The starting design was a 63-residue helical minibinder that lay with its first and third helices against fungal prefoldin subunit 4.

Target sequence: MNRMLDRKDETDAEVNWDDQCKINTFSRLNQRLQYRKGYLKEKKLEKESIEDITEELELIDEERFFYKIGDIFIMLPIEEVKERLEKNQNEVDKNVDELEKEISKLDCYMEELKSDLYKKFGKAINLET

Starting design: SNESLSRLIIIAIKILRRAAEGNVDEVIREVRQYIREAESQEEIDYAFLDALRQLLAKVRAKQ

Modelled complex:
């Protein structure tokens, strides 16, 4: 994606190698950011689903219930189903936390690059995500 | 992954609560309908279908 606009009459600043590296880095980070945000959205939906299932299981009076293991559903004691759901929830929570931390780091570095490039180029550059 | 599990859980909980309310014959018919629908798919989810059959057995045990 070409982030330099054809408006060079608005600035005399020249693009050197370091500037081009920053622009390229910003573009790579933005692509990674968008992938990570999409995956985070999917993981948050999974998290909500597990929470809803866990709450619903507390409301039923059954000794055994279904759980998916691999590609099959098997009937397990309901306490074992709850234990497996708790482990699954912990794994999903960990994934969400790691994704949020990575997204925060990406946002932070991209803001630094954006600040540096906007100071030098102003209206001649578009770093909108 | 959890979408298939969520769908089964929701169906099963709804069915089991209604069976506990005394609607056993009606919910048996509903579970059979779910089974027929699952059997009619071009690509059959055999794990889901087997789980529905287990649900049917569980509900019939309450008659």
């Amino acid at each position: 994606m070409n982030r330099m606009l054809d408006r060079k009459d608005e600035t005399d600043a020249e693009v050197n190698w370091d500037d081009q590296c920053k622009i390229n880095t910003f573009s790579r980070l933005n692509q990674r950011l968008q992938y990570r945000k999409g995956y985070l959205k999917e993981k948050k939906l999974e998290k909500e689903s597990i929470e809803d299932i866990t709450e619903e299981l507390e409301l039923i009076d059954e000794e055994r219930f279904f759980y998916k293991i691999g590609d099959i559903f098997i009937m397990l004691p309901i306490e074992e189903v709850k234990e497996r759901l708790e482990k699954n929830q912990n794994e999903v929570d960990k994934n969400v936390d790691e994704l949020e931390k990575e997204i925060s780091k990406l946002d932070c570095y991209m803001e630094e690059l954006k600040s540096d490039l906007y100071k030098k180029f102003g209206k001649a550059i578009n770093l909108e995500t | 992954s959890n979408e298939s599990l969520s769908r089964l859980i929701i169906i099963a909980i709804k069915i089991l609560r209604r069976a506990a309310e005394g609607n056993v014959d009606e919910v048996i018919r509903e579970v059979r309908q779910y089974i027929r629908e699952a059997e009619s798919q071009e690509e059959i989810d055999y794990a889901f279908l087997d789980a529905l059959r287990q649900l049917l057995a569980k509900v019939r045990a309450k008659q």

Binder helix 1 ran along a target helix bearing E46, S49, I53 and E56, and reached across to the strand residues F65, F66 and F73. Helix 3 also covered target F66 and F73, while its K58 and K62 formed salt bridges with E62 in a target loop. Nothing was measured in the laboratory: all structures and effects on binding were computed. Each variant was compared with its parent, the best design up to that point.

## Variant 1: I9->M and Q54->M

Together, I9->M and Q54->M were computed to be favorable. On helix 1, methionine kept the isoleucine's contacts with target I53 and F65 and extended to Y67. On helix 3, position 54 exchanged target F66 for F73 and M75. Elsewhere, binder R17 gained a salt bridge to target E56, and binder S6 lost its hydrogen bond to target S49. Flexible, nonpolar methionines may have suited these aromatic surfaces, but neither mutation could be credited alone. Both were carried forward.

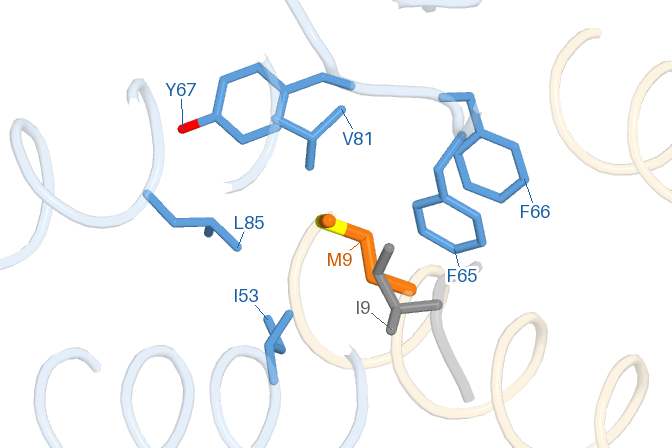
I9->M, with the old side chain in gray, the new in orange, and target residues including I53, F65 and Y67 in blue. In every panel, a dashed line is a polar contact in that particular model; the text follows the consensus of the predictions, so the two can differ.

## Variant 2: L55->D

The helix 3 mutation L55->D was computed to be strongly unfavorable. Leucine had only grazed target F66, and with aspartate the binder could not be placed reliably, leaving no new contacts to interpret. A charge beside a nonpolar surface, or a destabilized helix, could have been responsible. The parent was retained.

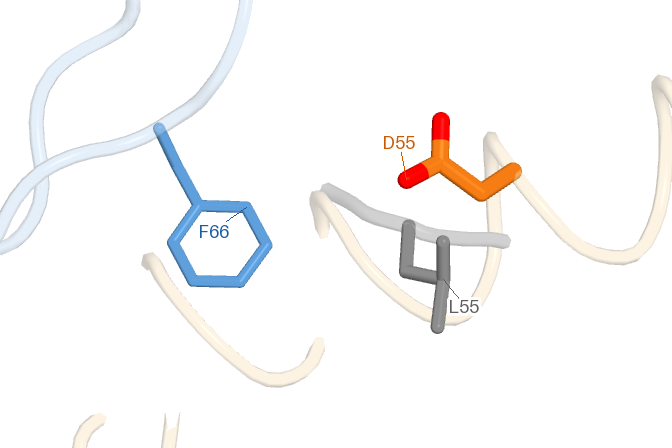
L55->D beside target F66.

## Variant 3: L5->T and M9->I

Combining L5->T with M9->I on helix 1 made no appreciable computed difference. Threonine still met target K68 and F73, while isoleucine held target I53 and F65 but gave up Y67. Binder N2 also parted from target E46. These lost contacts therefore seemed dispensable, although the two mutations could have offset each other. Neither was kept.

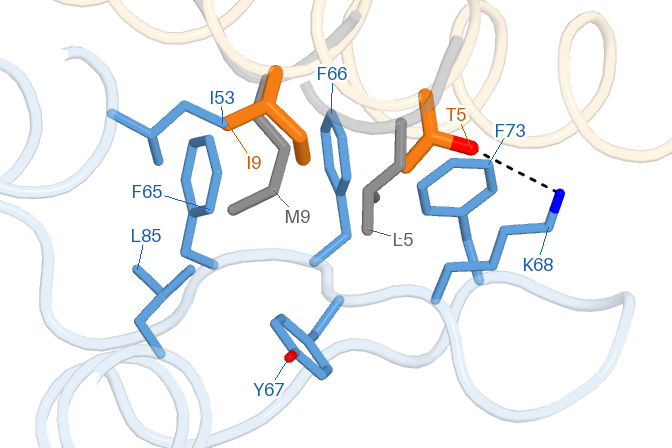
L5->T and M9->I among target residues including I53, F65, Y67, K68 and F73.

## Variant 4: S40->A

S40->A was computed to be neutral, and the parent stood. Position 40 lay on helix 2, where neither serine nor alanine made lasting contact with the target, so removing the hydroxyl presumably left the interface undisturbed.

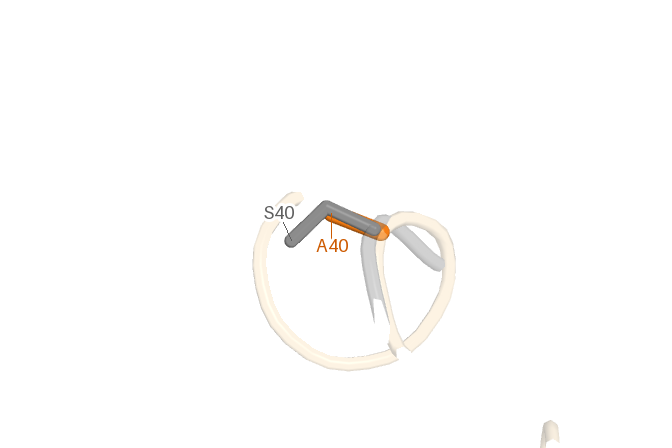
S40->A, with no target residue near enough to be drawn.

## Variant 5: D50->N

The computed effect of D50->N was negligible. Both side chains merely brushed target F73 from helix 3, and elsewhere binder L5 lost contact with target K68. The negative charge at this fringe position appeared to matter little, and aspartate stayed.

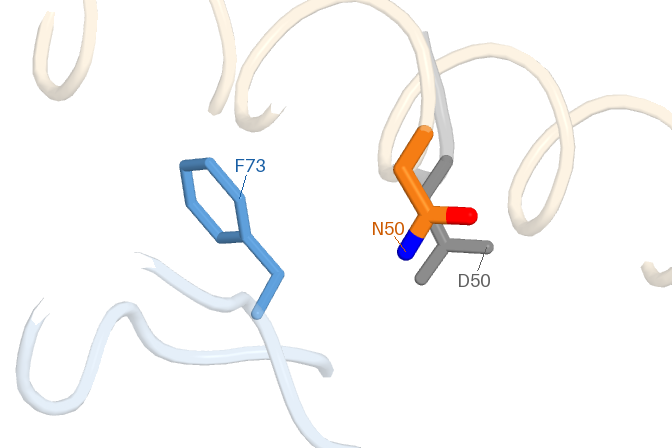
D50->N near target F73.

## Variant 6: I10->R

On helix 1, I10->R was computed to be strongly favorable. Isoleucine had touched only target I53. Arginine preserved that contact, lay against target S49 and hydrogen-bonded to it, and formed a salt bridge with target D52. Its hydrocarbon stem and charged tip plausibly suited this boundary between nonpolar and polar surface.

Among other shifts, binder S4 gained a hydrogen bond to target K68 and binder M9 reached target L85, while binder R17 lost its salt bridge. This variant became the parent.

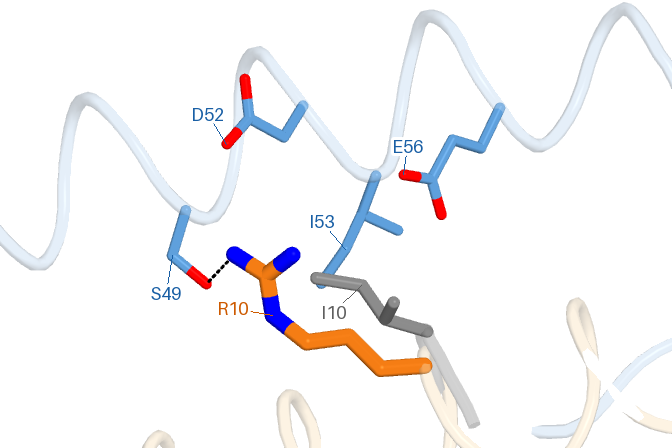
I10->R with target S49, D52, I53 and E56.

## Variant 7: M54->Q

Restoring glutamine with M54->Q was computed to be neither favorable nor unfavorable. In this parent, methionine touched target F66 and F73, whereas glutamine touched only F66, which binder A51 now met as well. Methionine thus seemed unnecessary in this background, though it remained because the parent was unchanged.

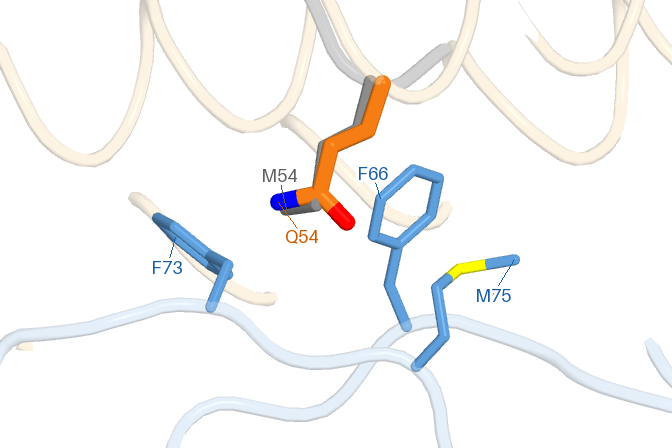
M54->Q beside target F66, F73 and M75.

## Variant 8: A47->V

A47->V carried a large computed penalty and was discarded. Alanine on helix 3 had rested against target F73, and valine reached target D71 and I72 as well. On helix 1, however, M9 lost target Y67 and R10 lost target I53. The branched side chain may have crowded a close approach and altered how both helices sat; valine also favors a helix less than alanine does. Added local contacts did not make a better design.

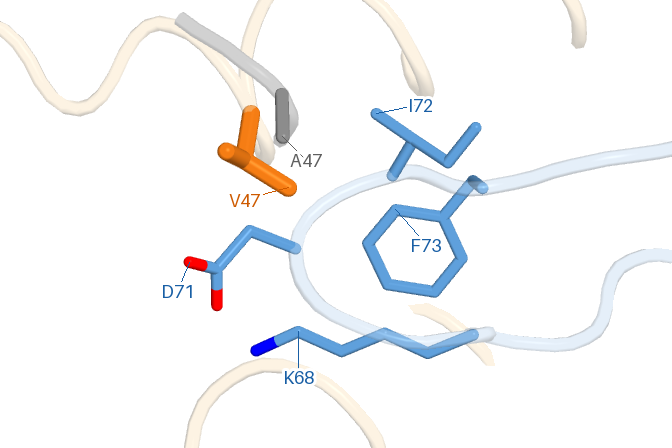
A47->V with target K68, D71, I72 and F73.

## Variant 9: S6->L

The computed effect of S6->L was favorable. Serine on helix 1 had only skimmed target S49 and I53, whereas leucine settled against I50 and I53. Covering these two isoleucines with a nonpolar, helix-favoring residue probably explained the gain. Binder N2 also acquired a hydrogen bond to target N88, although binder L5 slipped away from target F73. The mutation was carried into the new parent.

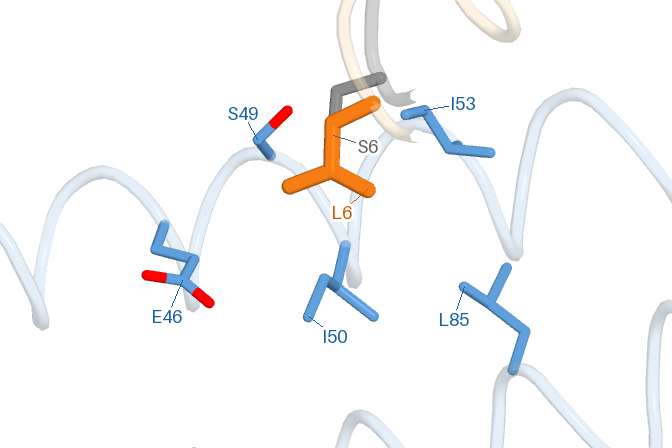
S6->L among target E46, S49, I50, I53 and L85.

## Variant 10: K58->R

K58->R was computed to be neutral and was not adopted. Arginine on helix 3 maintained the salt bridge with target E62, trading lysine's packing against target E62 and M75 for a hydrogen bond to the backbone of target R64. Either positive side chain apparently served.

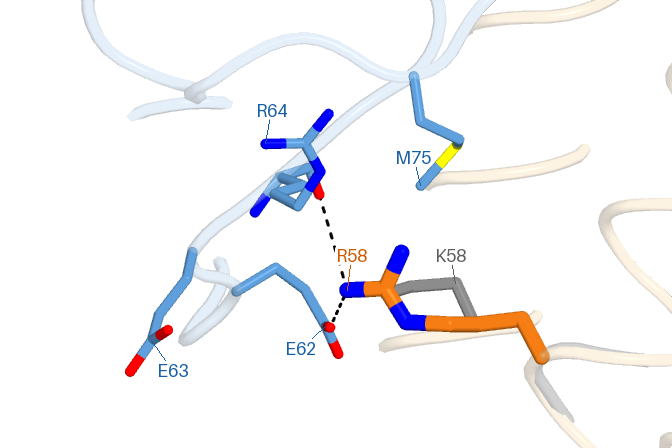
K58->R with target E62, E63, R64 and M75.

## Variant 11: L55->P

For L55->P, the computed outcome was highly unfavorable. Leucine in this parent leaned on target F66, but proline made no consistent contact. Along the same helix, A51 lost target F73, and M54 lost both target F66 and F73. Proline lacks the backbone hydrogen needed for helical hydrogen bonding and probably distorted helix 3. Together with the aspartate result, this suggested a need for a nonpolar residue that supports a helix. Leucine stayed.

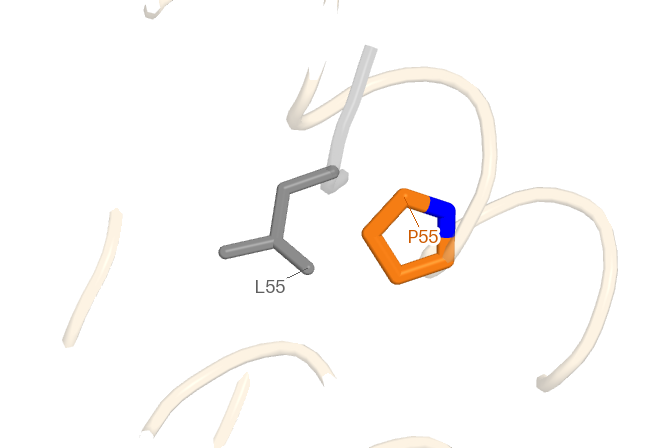
L55->P, with the old binder superimposed on the new pose and no target residue close enough to show.

## Variant 12: A12->G

A12->G left the prediction essentially unchanged. Without its methyl group, this helix 1 position retained only faint contact with target F65 and F66. Binder M54 also lost target F66, while binder I13 gained target I60. The contacts did not clearly explain this tolerance, and the parent kept its alanine.

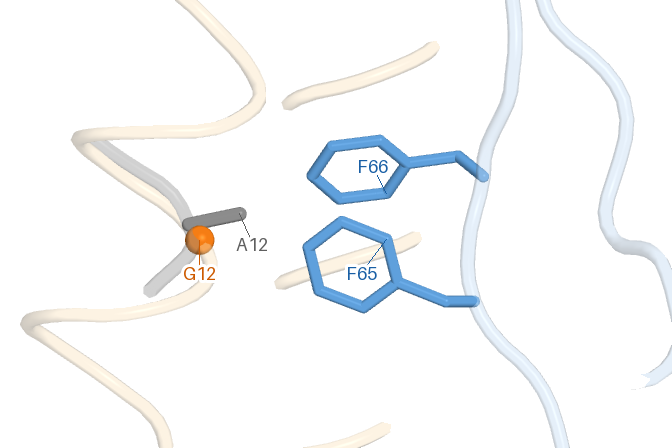
A12->G opposite target F65 and F66.

## Variant 13: R10->K

With R10->K, the design was computed to be on a par with its parent. Lysine kept the hydrogen bond to target S49 and the packing against S49 and I53, but made no salt bridge with target D52. That bridge was therefore unlikely to be the main source of arginine's advantage over isoleucine. A long, positive side chain able to donate a hydrogen bond seemed sufficient. Arginine was retained.

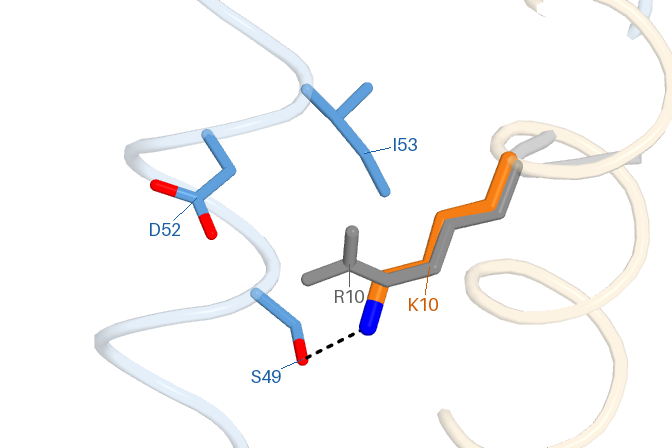
R10->K with target S49, D52 and I53.

## Variant 14: I13->R

I13->R was computed to be strongly unfavorable and was set aside. Isoleucine on helix 1 had nestled among target E56, L57 and F65. Arginine formed a salt bridge with target E56 but left L57 and F65 for L59 and I60. At the start of the helix, binder N2 exchanged its hydrogen bonds to target E46 and N88 for one to S49, suggesting that the whole helix had moved. The new charge pair apparently could not repay the loss of a nonpolar anchor.

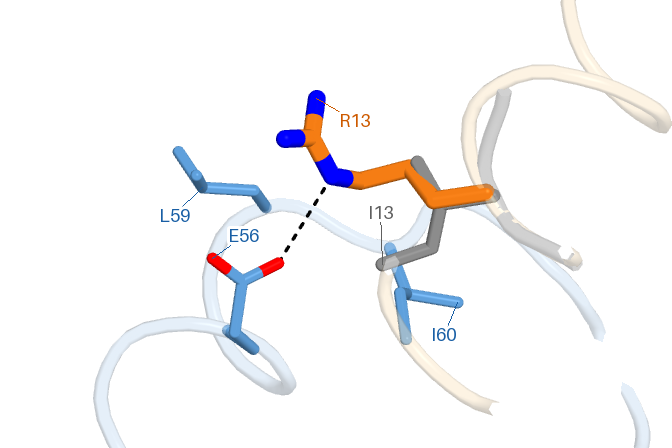
I13->R near target E56, L59 and I60, with the old binder superimposed on the new pose.

## Variant 15: K62->R

Near the end of helix 3, K62->R had no clear computed effect. Lysine and arginine each formed a salt bridge with target E62, which probably made them interchangeable. The parent was kept.

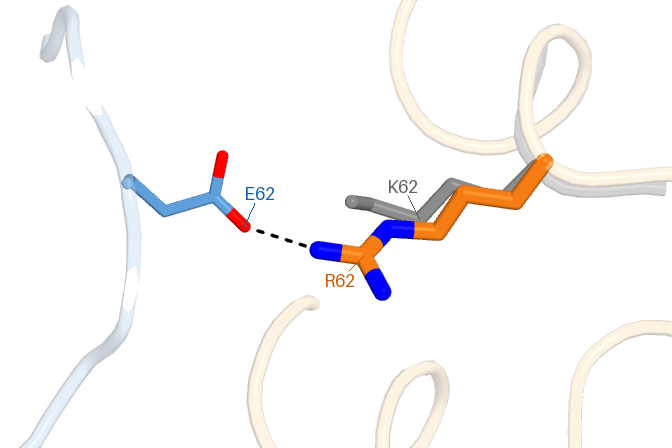
Binder mutation K62->R beside target E62.

## Variant 16: L8->M and M9->Q

The helix 1 pair L8->M and M9->Q was computed to be neutral. Methionine at position 8 covered target F66 and F73 as leucine had. Glutamine at position 9 kept target I53 and F65, lost L85, and hydrogen-bonded to the backbone of F66, which may have offset the cost of placing an amide among nonpolar residues. Binder N2 lost its bond to target N88. Neither mutation was carried forward.

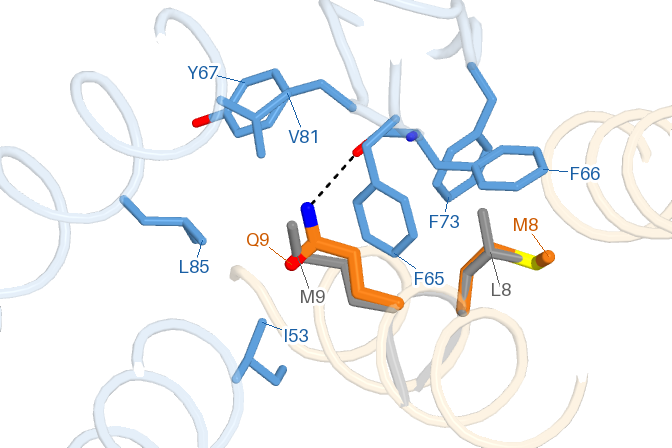
L8->M and M9->Q among target residues including I53, F65, F66, F73 and L85.

## What the target wanted from a binder

The best design was variant 9, which carried S6->L, I9->M, I10->R and Q54->M. It was computed to be far more favorable than the start, and its interface was predicted with confidence.

Final design: SNESLLRLMRIAIKILRRAAEGNVDEVIREVRQYIREAESQEEIDYAFLDALRMLLAKVRAKQ

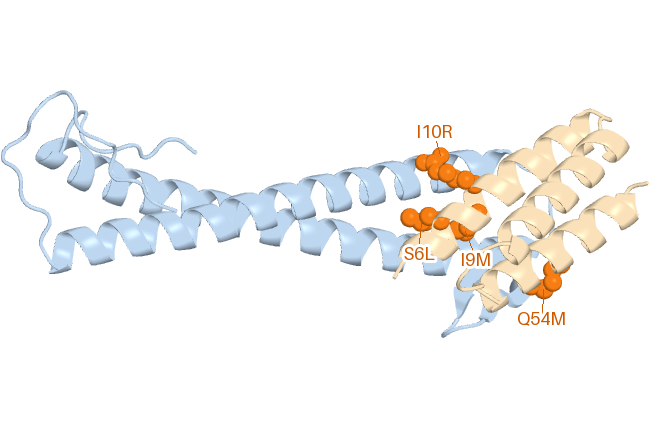
The whole final complex, with the target in pale blue, the binder in pale orange, and side chains that differ from the start as orange spheres.

The predictions favored a largely nonpolar face on helix 1, with L6 against target I50 and I53, L8 over target F66 and F73, and I13 against target L57 and F65. Position 9 spanned target I53 and F65 and accepted methionine, isoleucine or glutamine, although these were compared only in paired mutations. At position 10, the preference was for arginine or lysine, long enough to cross target I53 and hydrogen-bond to S49.

On helix 3, the predictions favored a small alanine at position 47 against target F73 and leucine at position 55 beside target F66. Position 54 tolerated methionine or glutamine, and either lysine or arginine at positions 58 and 62 paired with target E62. The changes they argued against most strongly were branched bulk at position 47, aspartate or proline at position 55, and arginine in place of the nonpolar side chain at position 13.